# Nanobody substitutions against small ribosomal subunit protein uS15

Target, uS15: MTTSSKEDLIKEFATKDGDTGSPEVQVALATHKILNLTLHLEQNPKDNHSRRGLLKVISKRRRIVNYLAEKDSDRYKDLIKKVNLSK

Starting nanobody, numbered sequentially along the chain: QVQLQESGGGLVQAGGSLRLSCTTSGRTSSIFYVSWFRQAPGEEREFVGAISGTGSYADYADSVKGRFTISRDNAKNTFYLQMNSLKTEDTAVYYCAARLDYGDASTLDKRYWGQGTQVTVSS

Modelled complex:
């Protein structure tokens, strides 16, 4: 994965210019990492360090999504459409 | 639950091209990525490449880089494997598979497979 892909995700999910820490950006970055780890594990299925890291990122993303769902239902709905997650 | 069906396989001469299709149905909005695999007689199933469900990222096995391209058409719930510069070594049954992301770890461990389509490359 390249730094330009990460920067593109930050720009797409930012709620304002300079936003690098909002729940939306954090979820986008987590989803990108989940993709990278799962594709890595397709070719390296016995890499248990990466598998454990994958599970941690999935759990972190779920906590952030749940937080946003409680705090701001409209932002939550917009976010799940952008990252293509089911409710 | 997602269903996948490959099509487009057939006989092609070495150096030729072929495009495989993977049509998806069911819970297609949850597809995290689609992978292509192939299996030649007597061999283990081999990873060919994958594309994210959004189409923003693709990865390929070294043996097919530069010759194969994976793409998608979201309007038709279809993923494609474009195979160029085919070699006899590319002869195999090709499978598409999907992983779904429901937001928890249990769904990412499951893969949904198509039934496969035969590609035969003759010299």
């Amino acid at each position: 994965m390249t730094t330009s892909s990460k920067e593109d995700l930050i720009k797409e999910f930012a709620t304002k210019d300079g936003d690098t820490g909002s729940p939306e950006v954090q979820v986008a970055l987590a989803t990108h990492k989940i993709l990278n780890l799962t594709l890595h594990l397709e070719q390296n299925p016995k890499d248990n360090h990466s598998r454990r890291g994958l599970l941690k990122v999935i759990s972190k993303r779920r906590r952030i999504v749940n937080y946003l769902a409680e705090k701001d239902s409209d932002r939550y709905k917009d976010l799940i459409k952008k990252v293509n997650l089911s409710k | 639950q997602v269903q996948l069906q490959e099509s487009g396989g057939g006989l092609v001469q070495a150096g030729g091209s072929l495009r495989l299709s993977c049509t998806t149905s069911g819970r297609t909005s949850s597809i995290f990525y689609v992978s292509w695999f192939r299996q030649a007689p007597g061999e283990e199933r081999e990873f060919v490449g994958a594309i994210s469900g959004t189409g923003s990222y693709a990865d390929y096995a070294d043996s097919v880089k530069g010759r194969f391209t994976i793409s998608r058409d979201n309007a038709k719930n279809t993923f494609y494997l474009q195979m160029n510069s085919l070699k006899t070594e590319d002869t195999a049954v090709y499978y598409c598979a999907a992983r779904l992301d429901y937001g928890d770890a249990s769904t990412l461990d499951k893969r949904y497979w198509g039934q496969g389509t035969q590609v035969t490359v003759s010299s």

All structures and binding outcomes here are computed predictions, and none comes from a measurement.

## The binder's loops and the target's helices

Will the target be bound less tightly after the binder substitutions S52A, Y102P and D104S?

Result: No, about equally tightly, by prediction. Position 52 loses its contact with target L35, and position 104 its salt bridge to target R62. P102 may compensate by lying against target I34 and I58, with a backbone hydrogen bond to target R61. The starting design remains the parent, the best design so far.

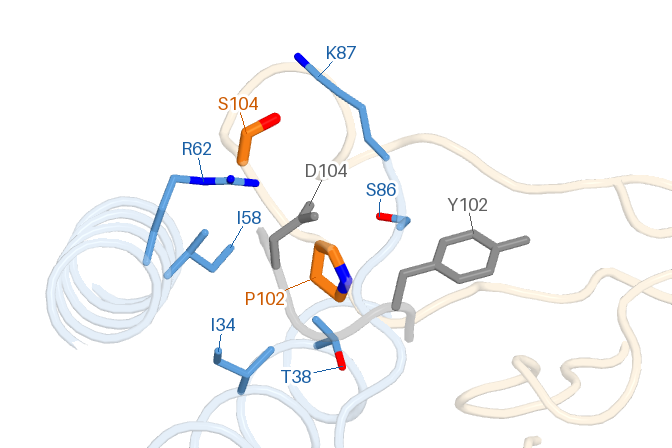
Y102P and D104S near target I34, I58 and R62, with the old binder overlaid on the new pose (old side chains gray, new orange, target residues blue). Here and below, any dashes link polar atoms that lie close in one sampled model; the discussion ignores those that don't recur across predictions.

If we make F32L, Y33A and Y57Q, do we lose affinity?

Result: No, a large gain is predicted, and this mutant becomes the parent. L32 keeps target I34 and L35 while trading T31 for T38. A33 gives up tyrosine's broad contacts, including a hydrogen bond to target E42, and Q57 still meets target L35 and L39. Smaller side chains may fit this helix better, though none can be credited alone.

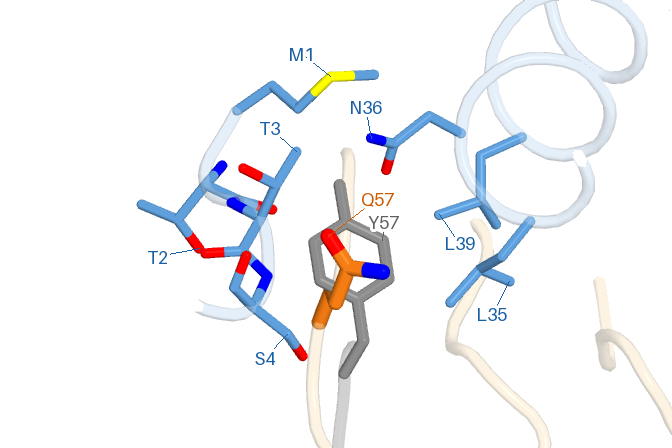
Y57Q beside target L35, N36 and L39.

Are L32S and Q57T likely to harm binding?

Result: Yes, they are predicted to be very harmful. S32 only grazes target L35 and T38, while T57 keeps target L39 but loses L35. Both short, polar side chains probably leave this hydrophobic patch poorly covered.

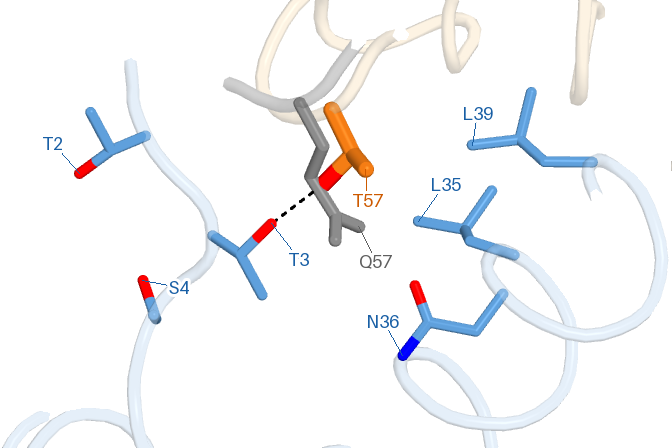
Q57T near target L35, N36 and L39.

Do G53A, Q57Y and A105L make this nanobody a weaker binder?

Result: Yes, weaker in the prediction. L105 settles against target L55 and I58, and position 53 still makes no lasting contact. However, Y57 loses target L35, binder L32 loses target I34, and binder S35 loses its hydrogen bond to target E42. These losses may outweigh the new contacts.

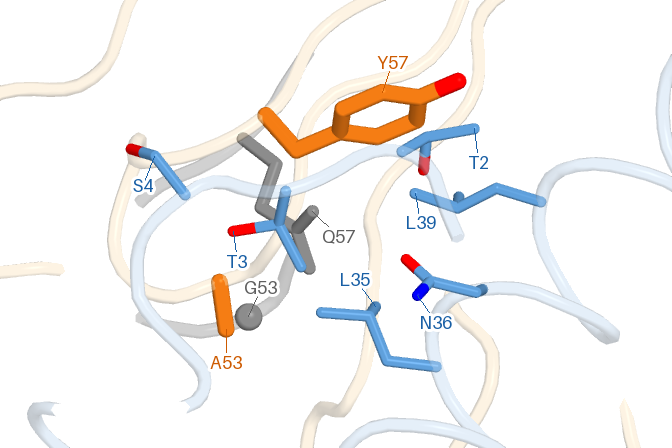
Q57Y and G53A, with target L35, N36 and L39.

## CDR3, CDR1 and the surface around target E42 and I58

Is the mutant with A105K and L108I worth pursuing for binding?

Result: Yes, it is predicted to bind better and becomes the parent. K105 rests on target L55, which alanine only brushes. I108 adds target I58 to leucine's contacts with target R51, L54 and L55. Fuller coverage of this largely hydrophobic stretch may explain the pair's gain.

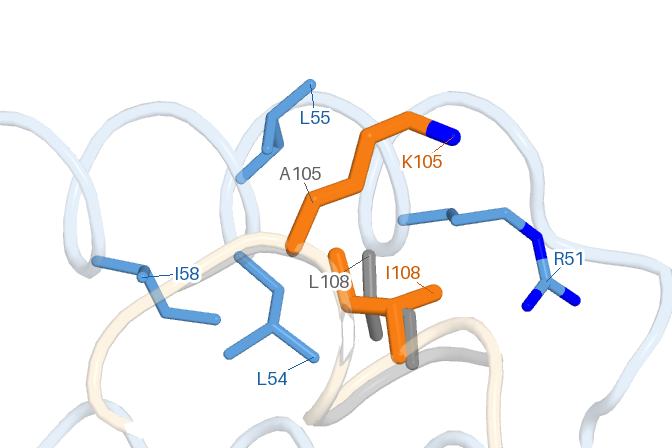
L108I and A105K beside target R51, L54, L55 and I58.

Which tag fits the mutant with S30T and S35N: better, worse or tie?

Result: Worse, by a wide predicted margin. T30 gains a hydrogen bond to target N84, but binder S29 loses its bonds there. N35 keeps serine's hydrogen bond to target E42 and also presses against it, possibly crowding the site.

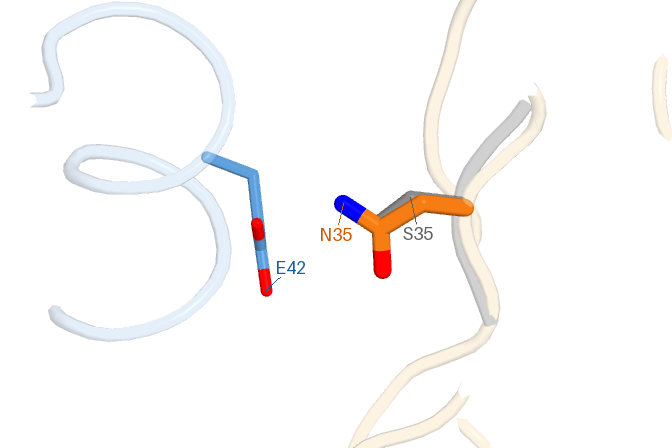
S35N beside target E42.

Will the target be bound less tightly after R99Y, D104M and K105Y?

Result: Yes, far less tightly, as modelled. Y99 touches target T38 and E42 but, being uncharged, cannot keep arginine's salt bridge to E42. The binder shifts, with M104 reaching target V65 and Y76 and Y105 leaving target L55. The lost charge pair is a plausible contributor.

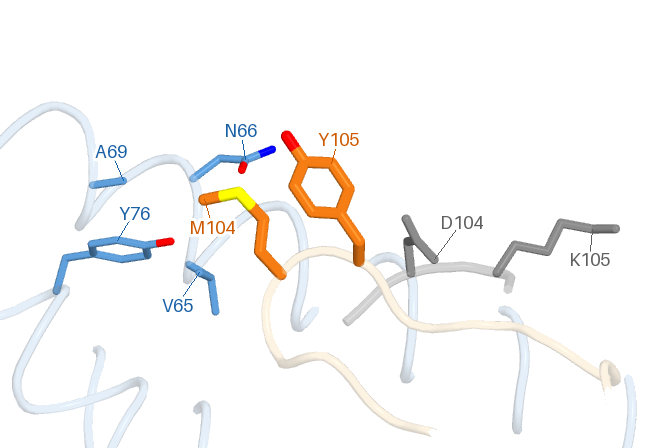
D104M and K105Y with target V65 and Y76, the old binder overlaid on the new pose.

If we make R99N and D104E, do we lose affinity?

Result: Yes, predicted affinity falls. N99 replaces the salt bridge to target E42 with a hydrogen bond, and E104 forms a backbone hydrogen bond to target Y76. The binder shifts again, breaking the bonds from its S29 to target N84. A neutral donor seems a poor substitute for arginine.

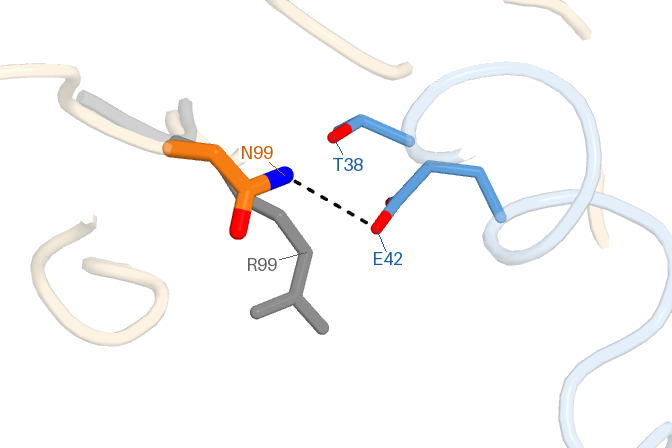
R99N near target T38 and E42.

## Contacts around target L35 and L55

Are L32F and K105A likely to harm binding?

Result: Yes, harm is expected. F32 gains target T31 and I34 but leaves T38, and A105 only skims target L55. Binder T107 and I108 both lose target I58, so the larger ring or the shorter side chain may unsettle CDR3.

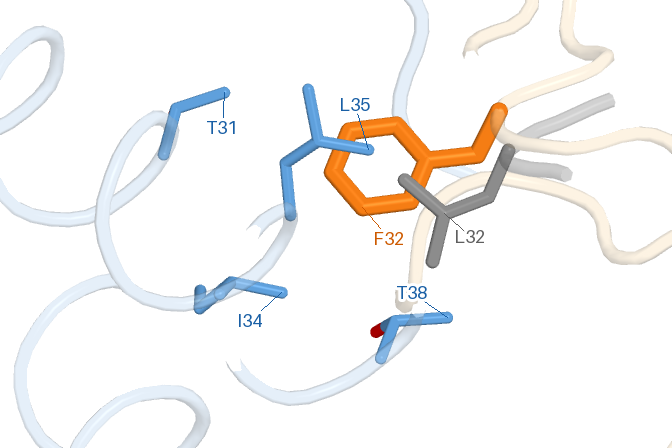
L32F among target T31, I34, L35 and T38.

Do S29T, S52T and Y102D make this nanobody a weaker binder?

Result: Yes, it is computed to be weaker. T52 adds target L39 to its contact with target L35, and position 102 stays marginal. T29 lacks serine's hydrogen bonds to target N84 and makes nothing firm in return, while binder Q57 loses its bond to target N36. Either loss could contribute.

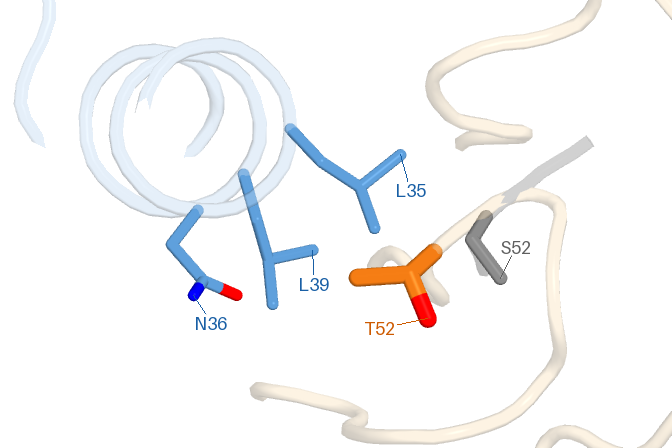
S52T near target L35, N36 and L39.

Is the mutant with L32F, S52G and Q57Y worth pursuing for binding?

Result: No, it is predicted to bind worse. Y57 leaves target N36 and L39, instead meeting target L35 and hydrogen-bonding to target S5 and H32. G52 has no side chain to cover target L35, and F32 again leaves target T38. Binder T107 and I108 also lose target I58, and the new contacts apparently fail to compensate.

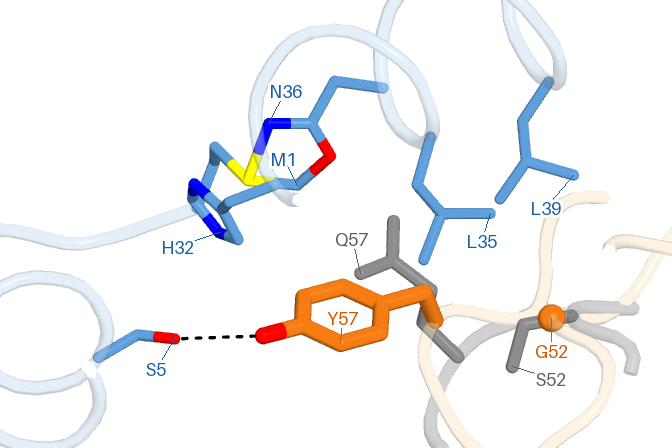
Q57Y and S52G with target S5, H32, L35 and L39.

Is the mutant with K105V and T107M better, worse or a tie?

Result: A predicted tie, so the parent is kept. V105 retains target L55 and adds I58, M107 sits on target I58 as threonine does, and binder I108 loses that contact. Hydrophobic coverage seems merely to be redistributed.

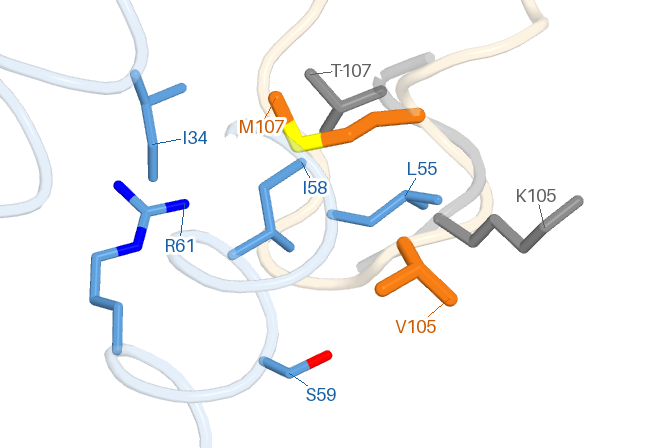
K105V and T107M near target L55 and I58.

Will the target be bound less tightly after L32Q and K105L?

Result: Yes, much less tightly, by prediction. L105 keeps target L55 and adds I58, but Q32 only brushes target I34, L35 and T38. As with serine, a polar group at position 32 probably suits this patch poorly.

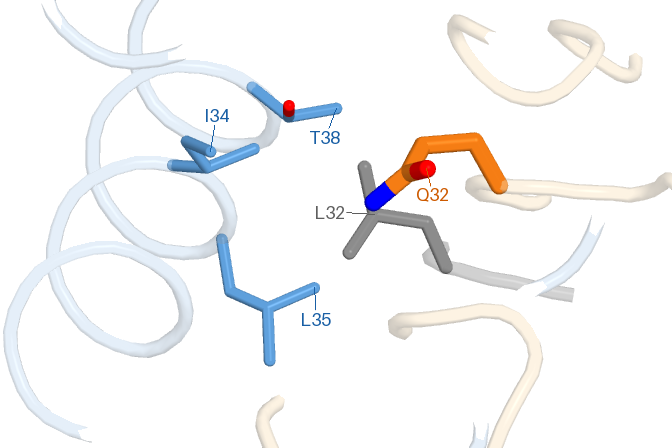
L32Q beside target I34, L35 and T38.

## CDR2 at target L39, and the neighboring loops

If we make Q57L, D104F and K105M, do we lose affinity?

Result: Yes, modelled affinity drops. L57 keeps target L39 but cannot make glutamine's hydrogen bond to target N36. F104 reaches target V65, M105 leaves target L55, and the binder shifts. Methionine and glutamate at position 104 also accompany shifts, hinting that extra bulk there displaces the binder.

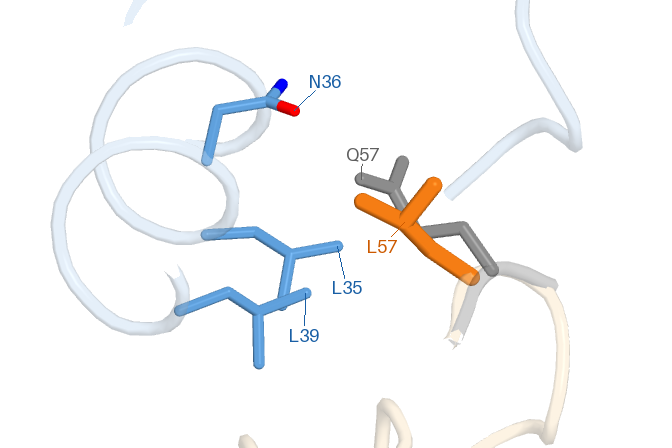
Q57L near target L35, N36 and L39.

Are L32F, Q57Y and I108L likely to harm binding?

Result: Yes, the predicted harm is large. F32 exchanges target T38 for T31 and I34, and Y57 touches target M1 and L39 without the bond to N36. Binder L108 and T107 both lose target I58, and binder S35 loses its bond to target E42. No single substitution can be blamed.

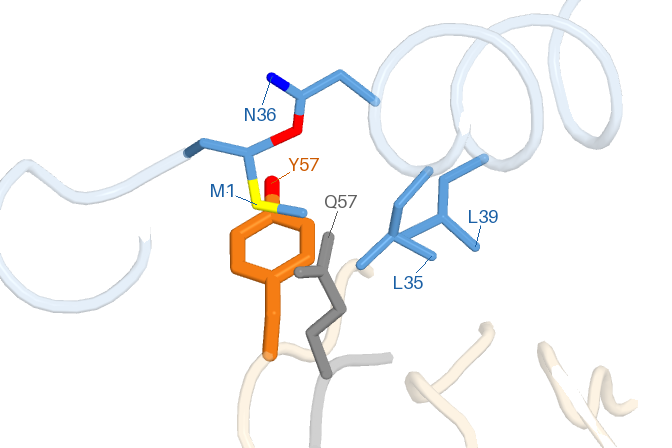
Q57Y with target M1, L35, N36 and L39.

Do S30D, Q57Y and Y102D make this nanobody a weaker binder?

Result: Yes, weaker binding is expected. D30 gains a hydrogen bond to target N84 as binder S29 loses one, and D102 hardly meets the target. Y57 lies against target T3 and L39, without the bond to N36. Tyrosine at 57 keeps recurring in poorer mutants, which suggests an awkward fit.

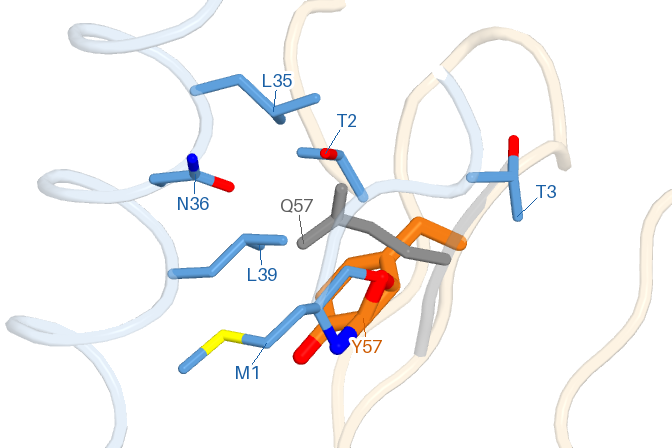
Q57Y near target T3, N36 and L39.

Is the mutant with S29F, Q57K and I108L worth pursuing for binding?

Result: Yes, it binds better in the prediction and becomes the parent. F29 trades hydrogen bonds with target N84 for contact with target S86. K57 keeps target L39 but not N36, and L108 keeps only target L54 and L55. These changes do not explain the gain, which may come from elsewhere: binder A50 and D59 now meet target E42 and L39, respectively, and binder Y60 makes a backbone hydrogen bond to target Q43.

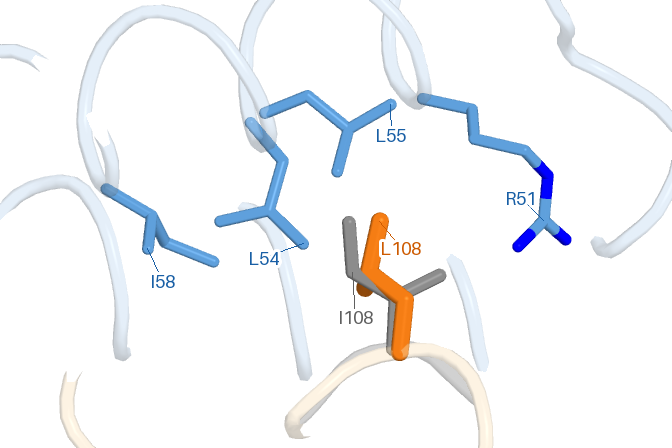
I108L beside target R51, L54, L55 and I58.

Which tag fits the mutant with S30T, A58Y and R99H: better, worse or tie?

Result: Worse, with a large predicted loss. T30 adds hydrogen bonds to target N84, and Y58, like alanine, only grazes target L39. H99 keeps target T38 but reduces the salt bridge with target E42 to a hydrogen bond. Histidine is mostly neutral, so lost charge is again a likely factor.

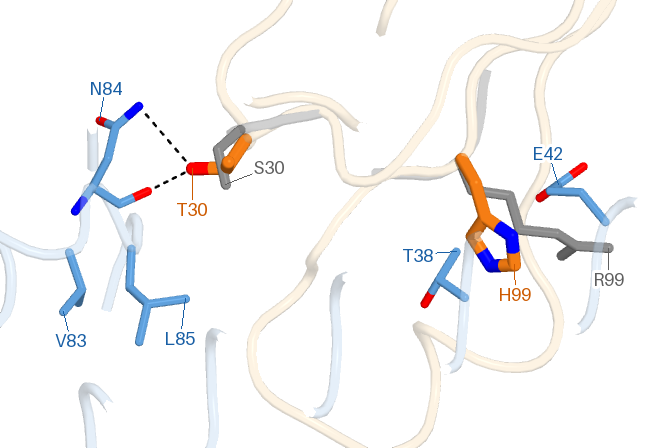
R99H and S30T with target T38, E42 and N84.

## The whole interface

The best design overall carries S29F, F32L, Y33A, Y57K and A105K relative to the start, and is predicted to bind far better.

Its sequence: QVQLQESGGGLVQAGGSLRLSCTTSGRTFSILAVSWFRQAPGEEREFVGAISGTGSKADYADSVKGRFTISRDNAKNTFYLQMNSLKTEDTAVYYCAARLDYGDKSTLDKRYWGQGTQVTVSS

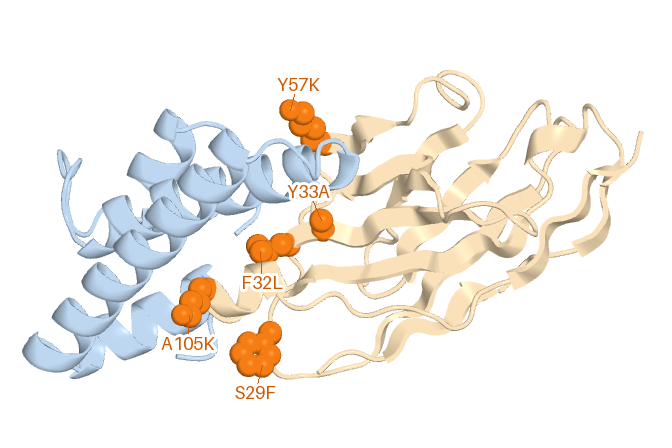
The final complex, with the target pale blue, the binder pale orange and side chains that differ from the start as orange spheres.

Every mutant combines substitutions, so preferences at single positions are inferences. The predictions favor a medium-sized hydrophobic side chain, leucine, at binder position 32 against target I34, L35 and T38, with a small neighbor at 33. At 57 they favor flexible lysine or glutamine lying across target L39.

They also favor a positive charge at binder position 99, where arginine joins binder R111 and S35 around target E42. Binder D101 pairs with target R61. Binder positions 105, 107 and 108 tolerate several side chains that offer aliphatic surface to target L54, L55 and I58.

The predictions disfavor polar or aromatic residues at binder position 32, tyrosine at 57, replacement of R99 and added bulk at 104, and they suggest leaving S30 and S35 alone.